Side-chain changes at the interface between a nanobody and a bacterial DUF2778 protein

The starting design is a 125-residue nanobody that lays its CDR3 along the loops of a bacterial DUF2778 domain-containing protein, with CDR1 and CDR2 resting on neighbouring strands and loops. All structures and effects on binding described here are computed, and none is measured. Residues are numbered sequentially along each chain, not by an antibody scheme.

Target: MYRYHQSTGVFERDGVTLFTGYAGHGAGVNNPSLQQQHNVGPLPQGRYTMLQFVAKATKTGLGTIRLQPDPANQMFGRSAFCIHGDNSAHNRSASTGCIIIGRAPDRQAIWNDPDHDVEVVG

Starting design: DVQLVESGGGLVNPGGSLRLSCAASGRSIRYDDMGWFRQAPGKEREFVVAIGPDGRTYDAVSLEGRFTISRDNAKNTVYLQINSLRPEDTAVYYCASITLSDGALLSDASDYDYWGQGTLVTVSS

This is the structural model for those sequences.
């Protein structure tokens, strides 16, 4: 089980920290209280499944992992979340809600793991 | 990279029902969020309803549940069932999709990547 912590950006597997990333934009970066705000807060808390690896995506770049929320999640009308890389400036401004894990080999390793379950917590 | 073609529009009597289809080609839409929008003459384009890849639906509150979206991924097609038609439902109806994004608001037309050409629904007065 992968777990992403909204407040810290910690990305872990089975309780072991693997990476630190971010999700959200501006005041919403790693801010659980803003998860309802489109284009600002991180992707909402809940369960997700990694459904697809897209080697090169027009909007999100190389190595994008599509996330599907569990039907029980509260999504606030928000959708289309993924895990992708940072922008070329590496200035922590590449997300309006998706999880950013900066290095492409790390995203590939996440996808190559047969465990595609991700829980997003506060 | 996907082409969307709406069909099923036409002239209908008030109180009637109509089912619109949106056939997708060029690639599978199984992972896309799909939405229906409409535009009446002289008005801004309006969100109607959307459906996620998980089957979750989102309706415009102002339309009071008269519009039901469904998807058939085996046919690469999305449907809009319109019930209890009123003259104010007269509009061009558009199908649209969101593929891979950095998060989207399903009611926001600016978040949709691909659009059909539309199909006209006319409700007689």
């Amino acid at each position: 089980m992968y777990r992403y912590h909204q407040s810290t950006g910690v990305f872990e597997r089975d309780g072991v920290t693997l990476f630190t990333g971010y999700a959200g934009h501006g005041a919403g970066v790693n801010n659980p209280s803003l998860q309802q705000q489109h284009n600002v807060g991180p992707l909402p808390q809940g369960r997700y499944t990694m459904l697809q690896f897209v080697a090169k995506a027009t909007k999100t770049g190389l190595g994008t992992i599509r996330l599907q929320p569990d039907p029980a999640n509260q999504m606030f009308g928000r959708s289309a979340f993924c895990i992708h890389g940072d922008n070329s400036a590496h200035n922590r401004s590449a997300s309006t809600g998706c999880i950013i894990i900066g290095r492409a080999p790390d995203r590939q390793a996440i996808w190559n793991d047969p465990d595609h379950d991700v829980e997003v917590v506060g | 990279d996907v082409q969307l073609v709406e069909s099923g529009g036409g002239l209908v009597n008030p109180g009637g029902s109509l089912r619109l289809s949106c056939a997708a080609s060029g690639r599978s839409i199984r992972y896309d969020d799909m939405g229906w929008f409409r535009q009446a003459p002289g008005k801004e384009r309006e969100f109607v309803v959307a459906i996620g890849p998980d089957g979750r639906t989102y309706d415009a509150v102002s339309l009071e549940g008269r519009f039901t979206i469904s998807r058939d991924n085996a046919k690469n097609t999305v449907y809009l069932q319109i019930n209890s038609l009123r003259p104010e439902d007269t509009a061009v109806y558009y199908c649209a999709s969101i593929t891979l994004s950095d998060g989207a608001l399903l009611s926001d037309a600016s978040d949709y990547d691909y659009w059909g050409q539309g199909t006209l629904v006319t409700v007689s007065s």

In CDR3, binder G103, A104 and L106 form backbone hydrogen bonds with target A80, S79 and G77, respectively. Binder D102 hydrogen-bonds to target H84 and T96, and binder D113 forms a salt bridge with target K59. In CDR1, Y31 lies against target L51, Q52 and R66, while R56 of CDR2 bonds to the target backbone at D70, P71 and N73. Every change below is made in the binder.

The first mutant carries Y31F, G103N and L106E, and its affinity is estimated to be far lower than that of the starting design. No reliable binding pose emerges. The changes remove a hydroxyl from CDR1, add a side chain where the binder meets the backbone of target A80, and put a charge where leucine lay against target S79. Any of these could be responsible.

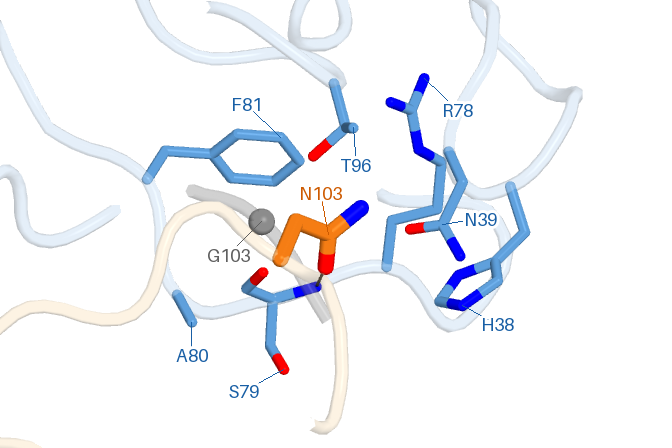
G103N near target S79, A80 and F81, with the old side chain in gray, the new one in orange and target residues in blue. The close-ups each come from a single predicted structure, whose polar contacts are dashed; only those that persist from model to model count as bonds in the text.

If R56I, L100T and D111E are introduced, binding is predicted to weaken sharply. The pose is again uncertain. Isoleucine cannot supply the hydrogen bonds that arginine donates to the target backbone, threonine offers less nonpolar surface to target V54, T64 and R66, and glutamate lengthens the side chain bonded to target H38.

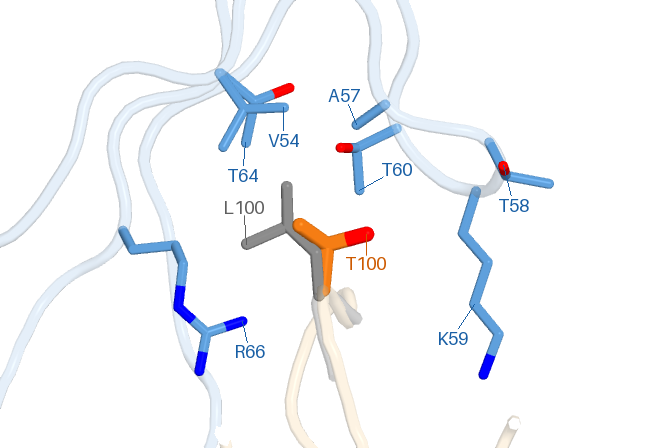
L100T near target V54, T64 and R66.

The binder is next altered by L100D, S101W and L105H, and its modelled grip tightens. Position 100 leaves target V54, T64 and R66 to lie against target K59, whose positive charge should suit aspartate. Where serine only grazed the surface, tryptophan spreads over target L51, R66, L67 and A80. Histidine keeps leucine's contacts with target H38 and G77, and adds contact with R78 and a hydrogen bond to the backbone of F76. Together these apparently outweigh the loss of binder Y31's contacts with target R66, and this mutant becomes the best design so far.

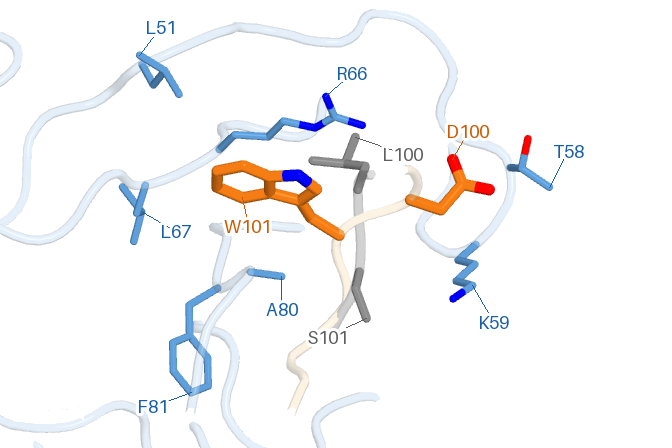
S101W and L100D among target L51, K59, R66, L67 and A80.

With G103T, H105V and L106Y, estimated affinity falls far below that of the best design so far. Threonine keeps the bond to target A80 and newly reaches F81, T96 and C98, and tyrosine keeps leucine's contacts. Valine, however, touches only target H38, and binder D102 loses its backbone bond to target A80. The added contacts seem not to make up for these losses.

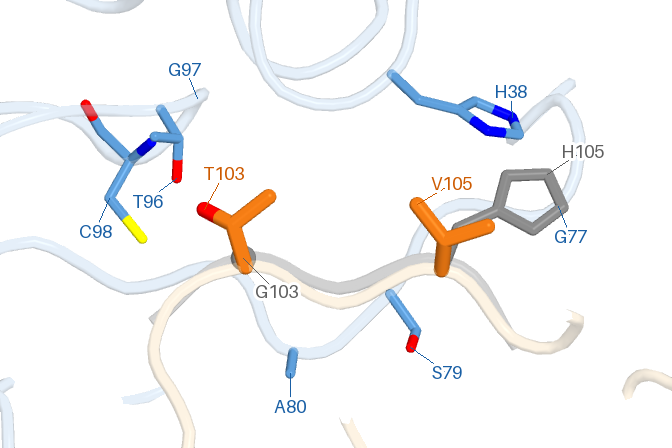
G103T and H105V near target H38, G77, A80 and T96.

Introducing R56H, Y58T and A104F is expected to weaken binding greatly. No dependable pose is found. Histidine has less reach than arginine toward the target backbone, threonine removes the ring lying on target G77, and phenylalanine may crowd the backbone pairing with target S79.

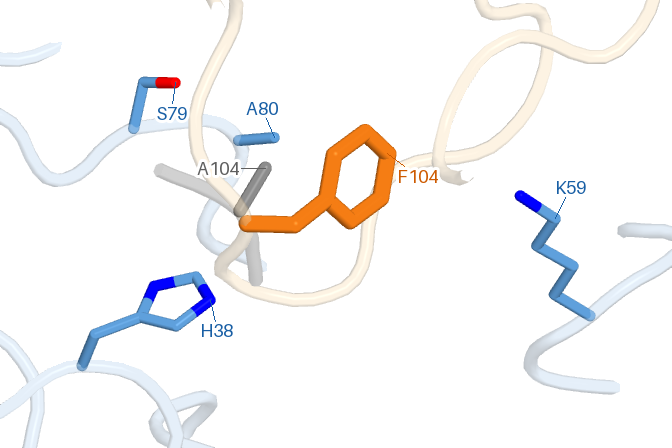
A104F near target H38, S79 and A80.

The changes D100L, H105D and L106Y loosen the predicted grip. The restored leucine only brushes target K59, and the salt bridge from binder D113 to that lysine disappears. Aspartate at 105, like valine, contacts only target H38 and lacks the bond to F76. Tyrosine at 106 again preserves the backbone bond to target G77, so the contacts point more toward the other two changes.

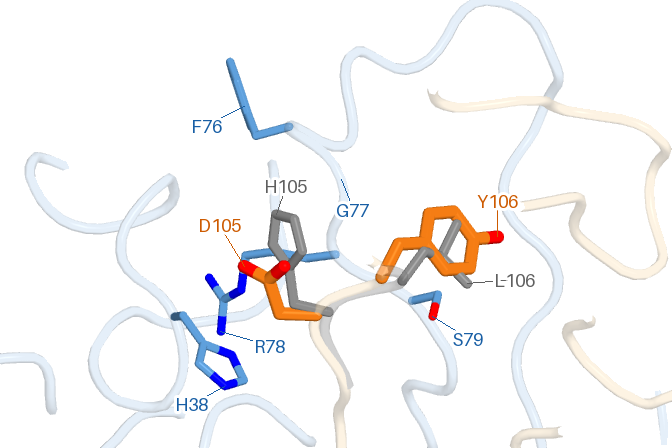
H105D and L106Y beside target H38, F76, G77 and S79.

The mutant with D54Y, W101V and L106T has a much lower estimated affinity than the best design so far. Its placement on the target is unresolved. Valine is probably too small to span tryptophan's site between target L51 and A80, though the larger residue beside target Q68 and the smaller one beside S79 may also contribute.

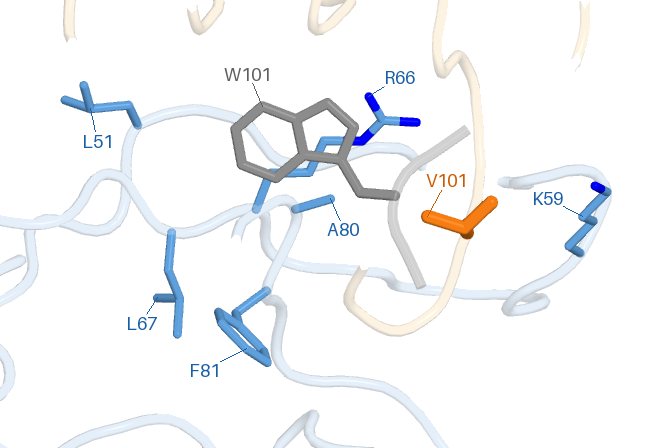
W101V near target L51, R66, L67 and A80.

If D54L and H105S are made, computed binding weakens greatly. Leucine touches target Q68 just as aspartate did, whereas serine keeps only target H38, giving up F76, G77 and R78. Valine, aspartate and serine thus all miss the bond to target F76, which suggests that histidine is useful for combining reach with a hydrogen-bonding group.

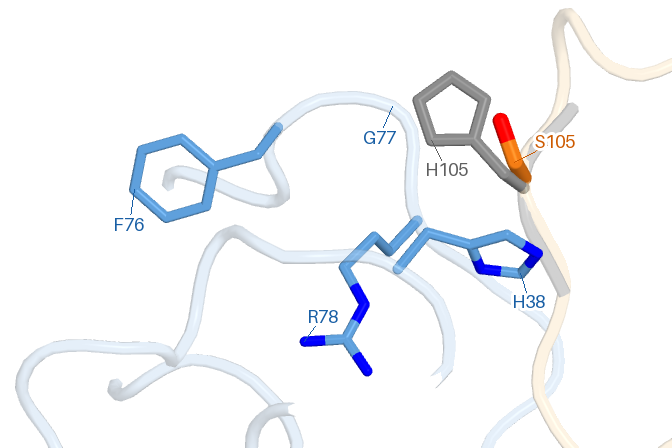
H105S beside target H38, F76, G77 and R78.

Altering the binder by Y58Q, D102F and G103F loosens its predicted hold considerably. No pose can be trusted. Two large rings replace small residues that bonded to target A80, H84 and T96, so crowding is plausible, but the ring over target G77 is lost as well.

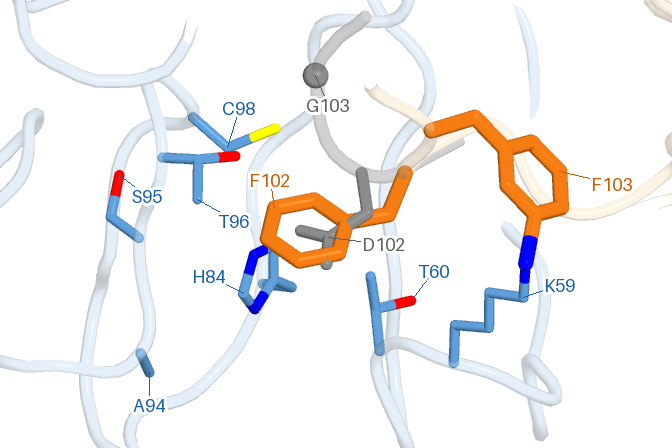
D102F and G103F near target K59, T60, H84 and T96.

The affinity of the P53G and D102T mutant is estimated to exceed that of the best design so far. Proline had no steady contact, and glycine scarcely reaches target Q68. Threonine keeps the backbone bonds to target A80 and T96 but loses T60 and H84. The contacts do not explain the gain, although glycine may let CDR2 settle more easily. Both changes are carried forward.

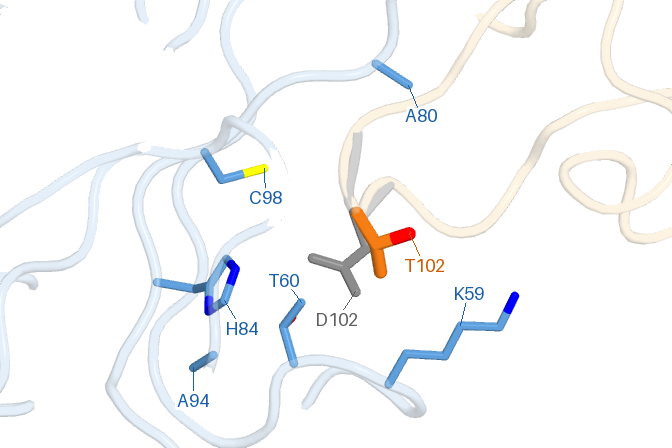
D102T among target K59, T60, A80 and H84.

Adding D33G and T99L is predicted to weaken binding severely. The complex has no reliable arrangement. Glycine cannot reproduce aspartate's side-chain hydrogen bond to target S79. Threonine bonded to target R66 through its backbone, so any harm from leucine would more likely come from bulk or altered loop shape.

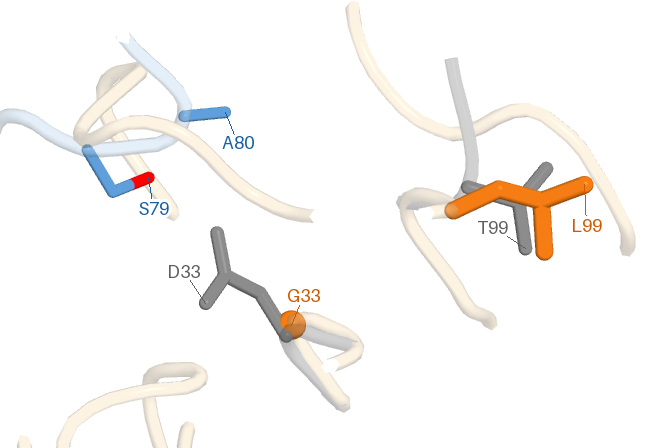
T99L and D33G near target S79 and A80, with the mutant laid onto the earlier design's pose.

The binder is then altered by G52S, T102D and D108Y, which tightens its modelled grip. The returning aspartate regains target T60 and H84, though not the bond to T96. Tyrosine lies against target H38 without the hydrogen bond that D108 made, and position 52 has no steady contact before or after. Binder D100 gains a backbone bond to target K59, W101 reaches target C82, and D54 reaches target P69. No single change can be credited, and all three enter the best design so far.

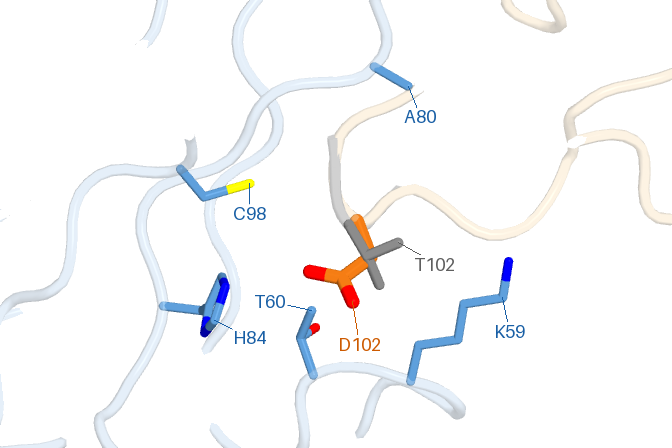
T102D among target K59, T60, A80 and H84.

For W101Y with S110R, estimated affinity is far below that of the best design so far. Tyrosine touches the same target residues as tryptophan, R66, A80 and C82, and neither residue at 110 makes a steady contact. The contacts therefore leave the loss unexplained. The smaller ring may fill the site less well, or the new positive charge may be unfavourable.

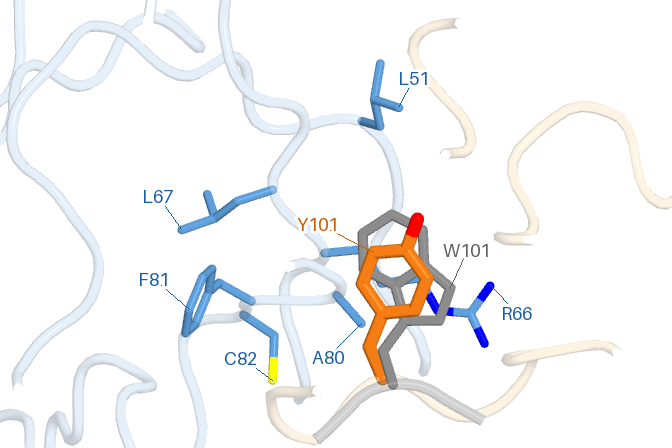
W101Y near target R66, A80 and C82.

If G53L, L106N and D111Y are introduced, binding is expected to weaken greatly. The pose becomes uncertain. The changes add bulk near target Q68, put a polar group in place of the leucine against S79, and remove the carboxylate bonded to H38, and their effects cannot be separated.

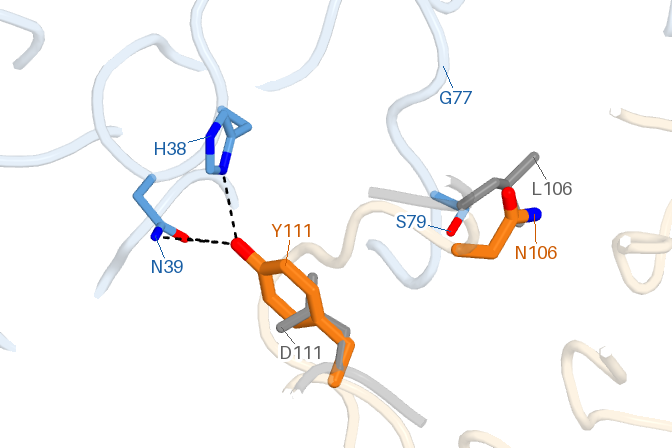
D111Y and L106N near target H38, G77 and S79.

The changes Y58N, D100Y and G103I leave the predicted grip much looser. Again there is no credible pose. The binder loses a ring over target G77 and a negative charge beside K59, while a branched side chain may obstruct the close approach to target A80.

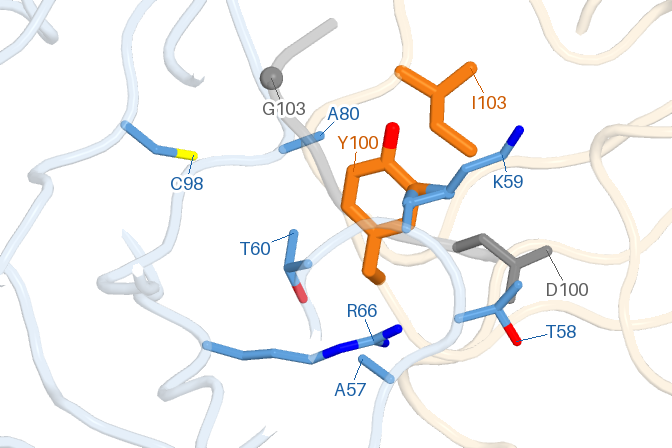
D100Y and G103I near target K59, R66 and A80.

The mutant carrying D33Q, I98K and D102E is estimated to bind less tightly than the best design so far. Glutamine preserves the hydrogen bond to target S79. Glutamate forms a salt bridge with target K59 but loses T60 and H84. Lysine, replacing an isoleucine that hardly met the target, brings a like charge close to target K59, and binder D100 loses its bond to that residue. Repulsion may thus offset the new salt bridge.

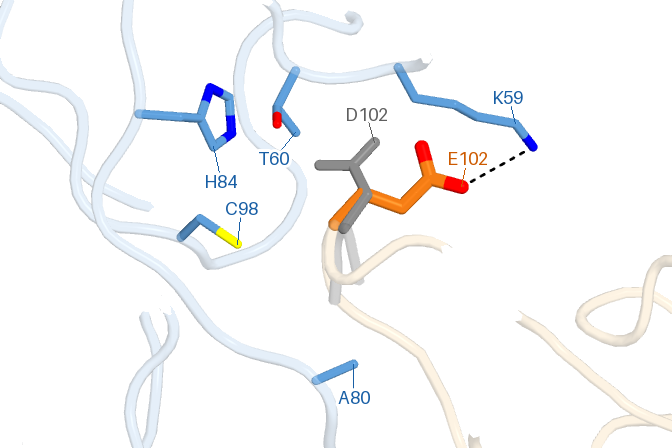
D102E among target K59, T60, A80 and H84.

With Y58K, W101Y and L106G, computed binding weakens sharply. Tyrosine at 101 again keeps tryptophan's partners, but lysine loses touch with target G77, and glycine loses both the backbone bond to that residue and the contact with S79. Binder H105 also releases target F76, suggesting that these neighbours support one another on the target loop.

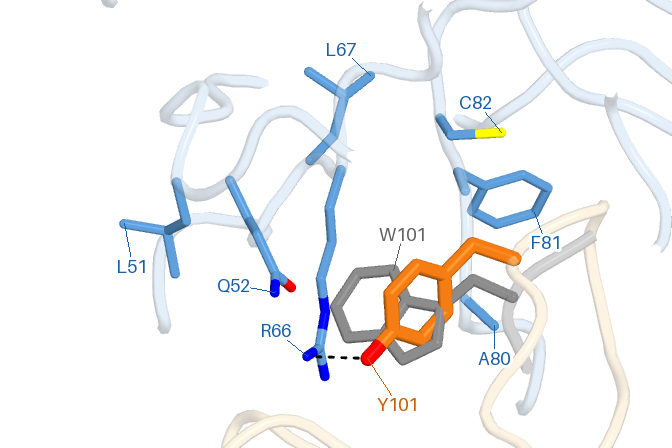
W101Y beside target R66, A80 and C82.

Altering the binder by G53L, W101Y and G103S loosens its predicted grip. Leucine gains contact with target L51 and Q68, and serine keeps the bond to target A80 while adding contact with F81 and a bond to T96. Tyrosine retains the same partners as before. These added contacts do not explain the decline, but every mutant containing W101Y fares worse, consistent with a preference for the larger ring.

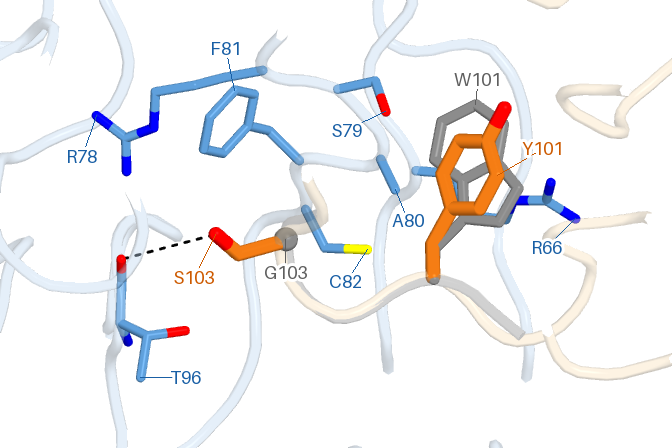
W101Y and G103S among target R66, A80, F81, C82 and T96.

The best design overall is the one produced by G52S, T102D and D108Y. It differs from the start by G52S, P53G, L100D, S101W, L105H and D108Y, and is predicted to bind far more strongly, with a confidently modelled interface.

Final design: DVQLVESGGGLVNPGGSLRLSCAASGRSIRYDDMGWFRQAPGKEREFVVAISGDGRTYDAVSLEGRFTISRDNAKNTVYLQINSLRPEDTAVYYCASITDWDGAHLSYASDYDYWGQGTLVTVSS

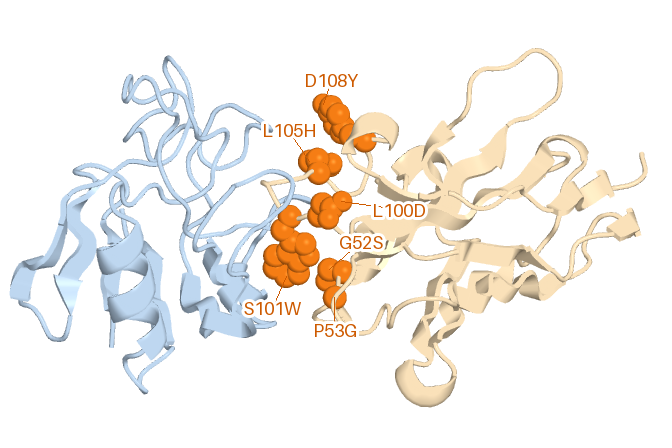
The whole final complex, with the target in pale blue, the binder in pale orange and side chains that differ from the start as orange spheres.

Because the changes come in groups, the preferences at individual positions remain inferences. The predictions favour a CDR3 that pairs its backbone with target G77, S79 and A80, using glycine at binder position 103, alanine at 104 and leucine at 106. Around this pairing they favour tryptophan at 101 against target R66, A80 and C82, and histidine at 105 reaching the backbone of target F76. Aspartates at binder 100 and 113 suit target K59, while 102 accommodates a small polar residue, aspartate or threonine. Binder Y108 and D111 meet target H38. Outside CDR3, the favoured designs keep Y31 on target L51 and Q52, a hydrogen-bonding side chain at 33 for target S79, R56 for the target backbone at D70, P71 and N73, and Y58 over target G77. The predictions argue against any of the side chains tried at binder 103, smaller residues at 101 or 105, replacement of Y58 or L106, and added positive charge near target K59, even in mutants that gain contacts.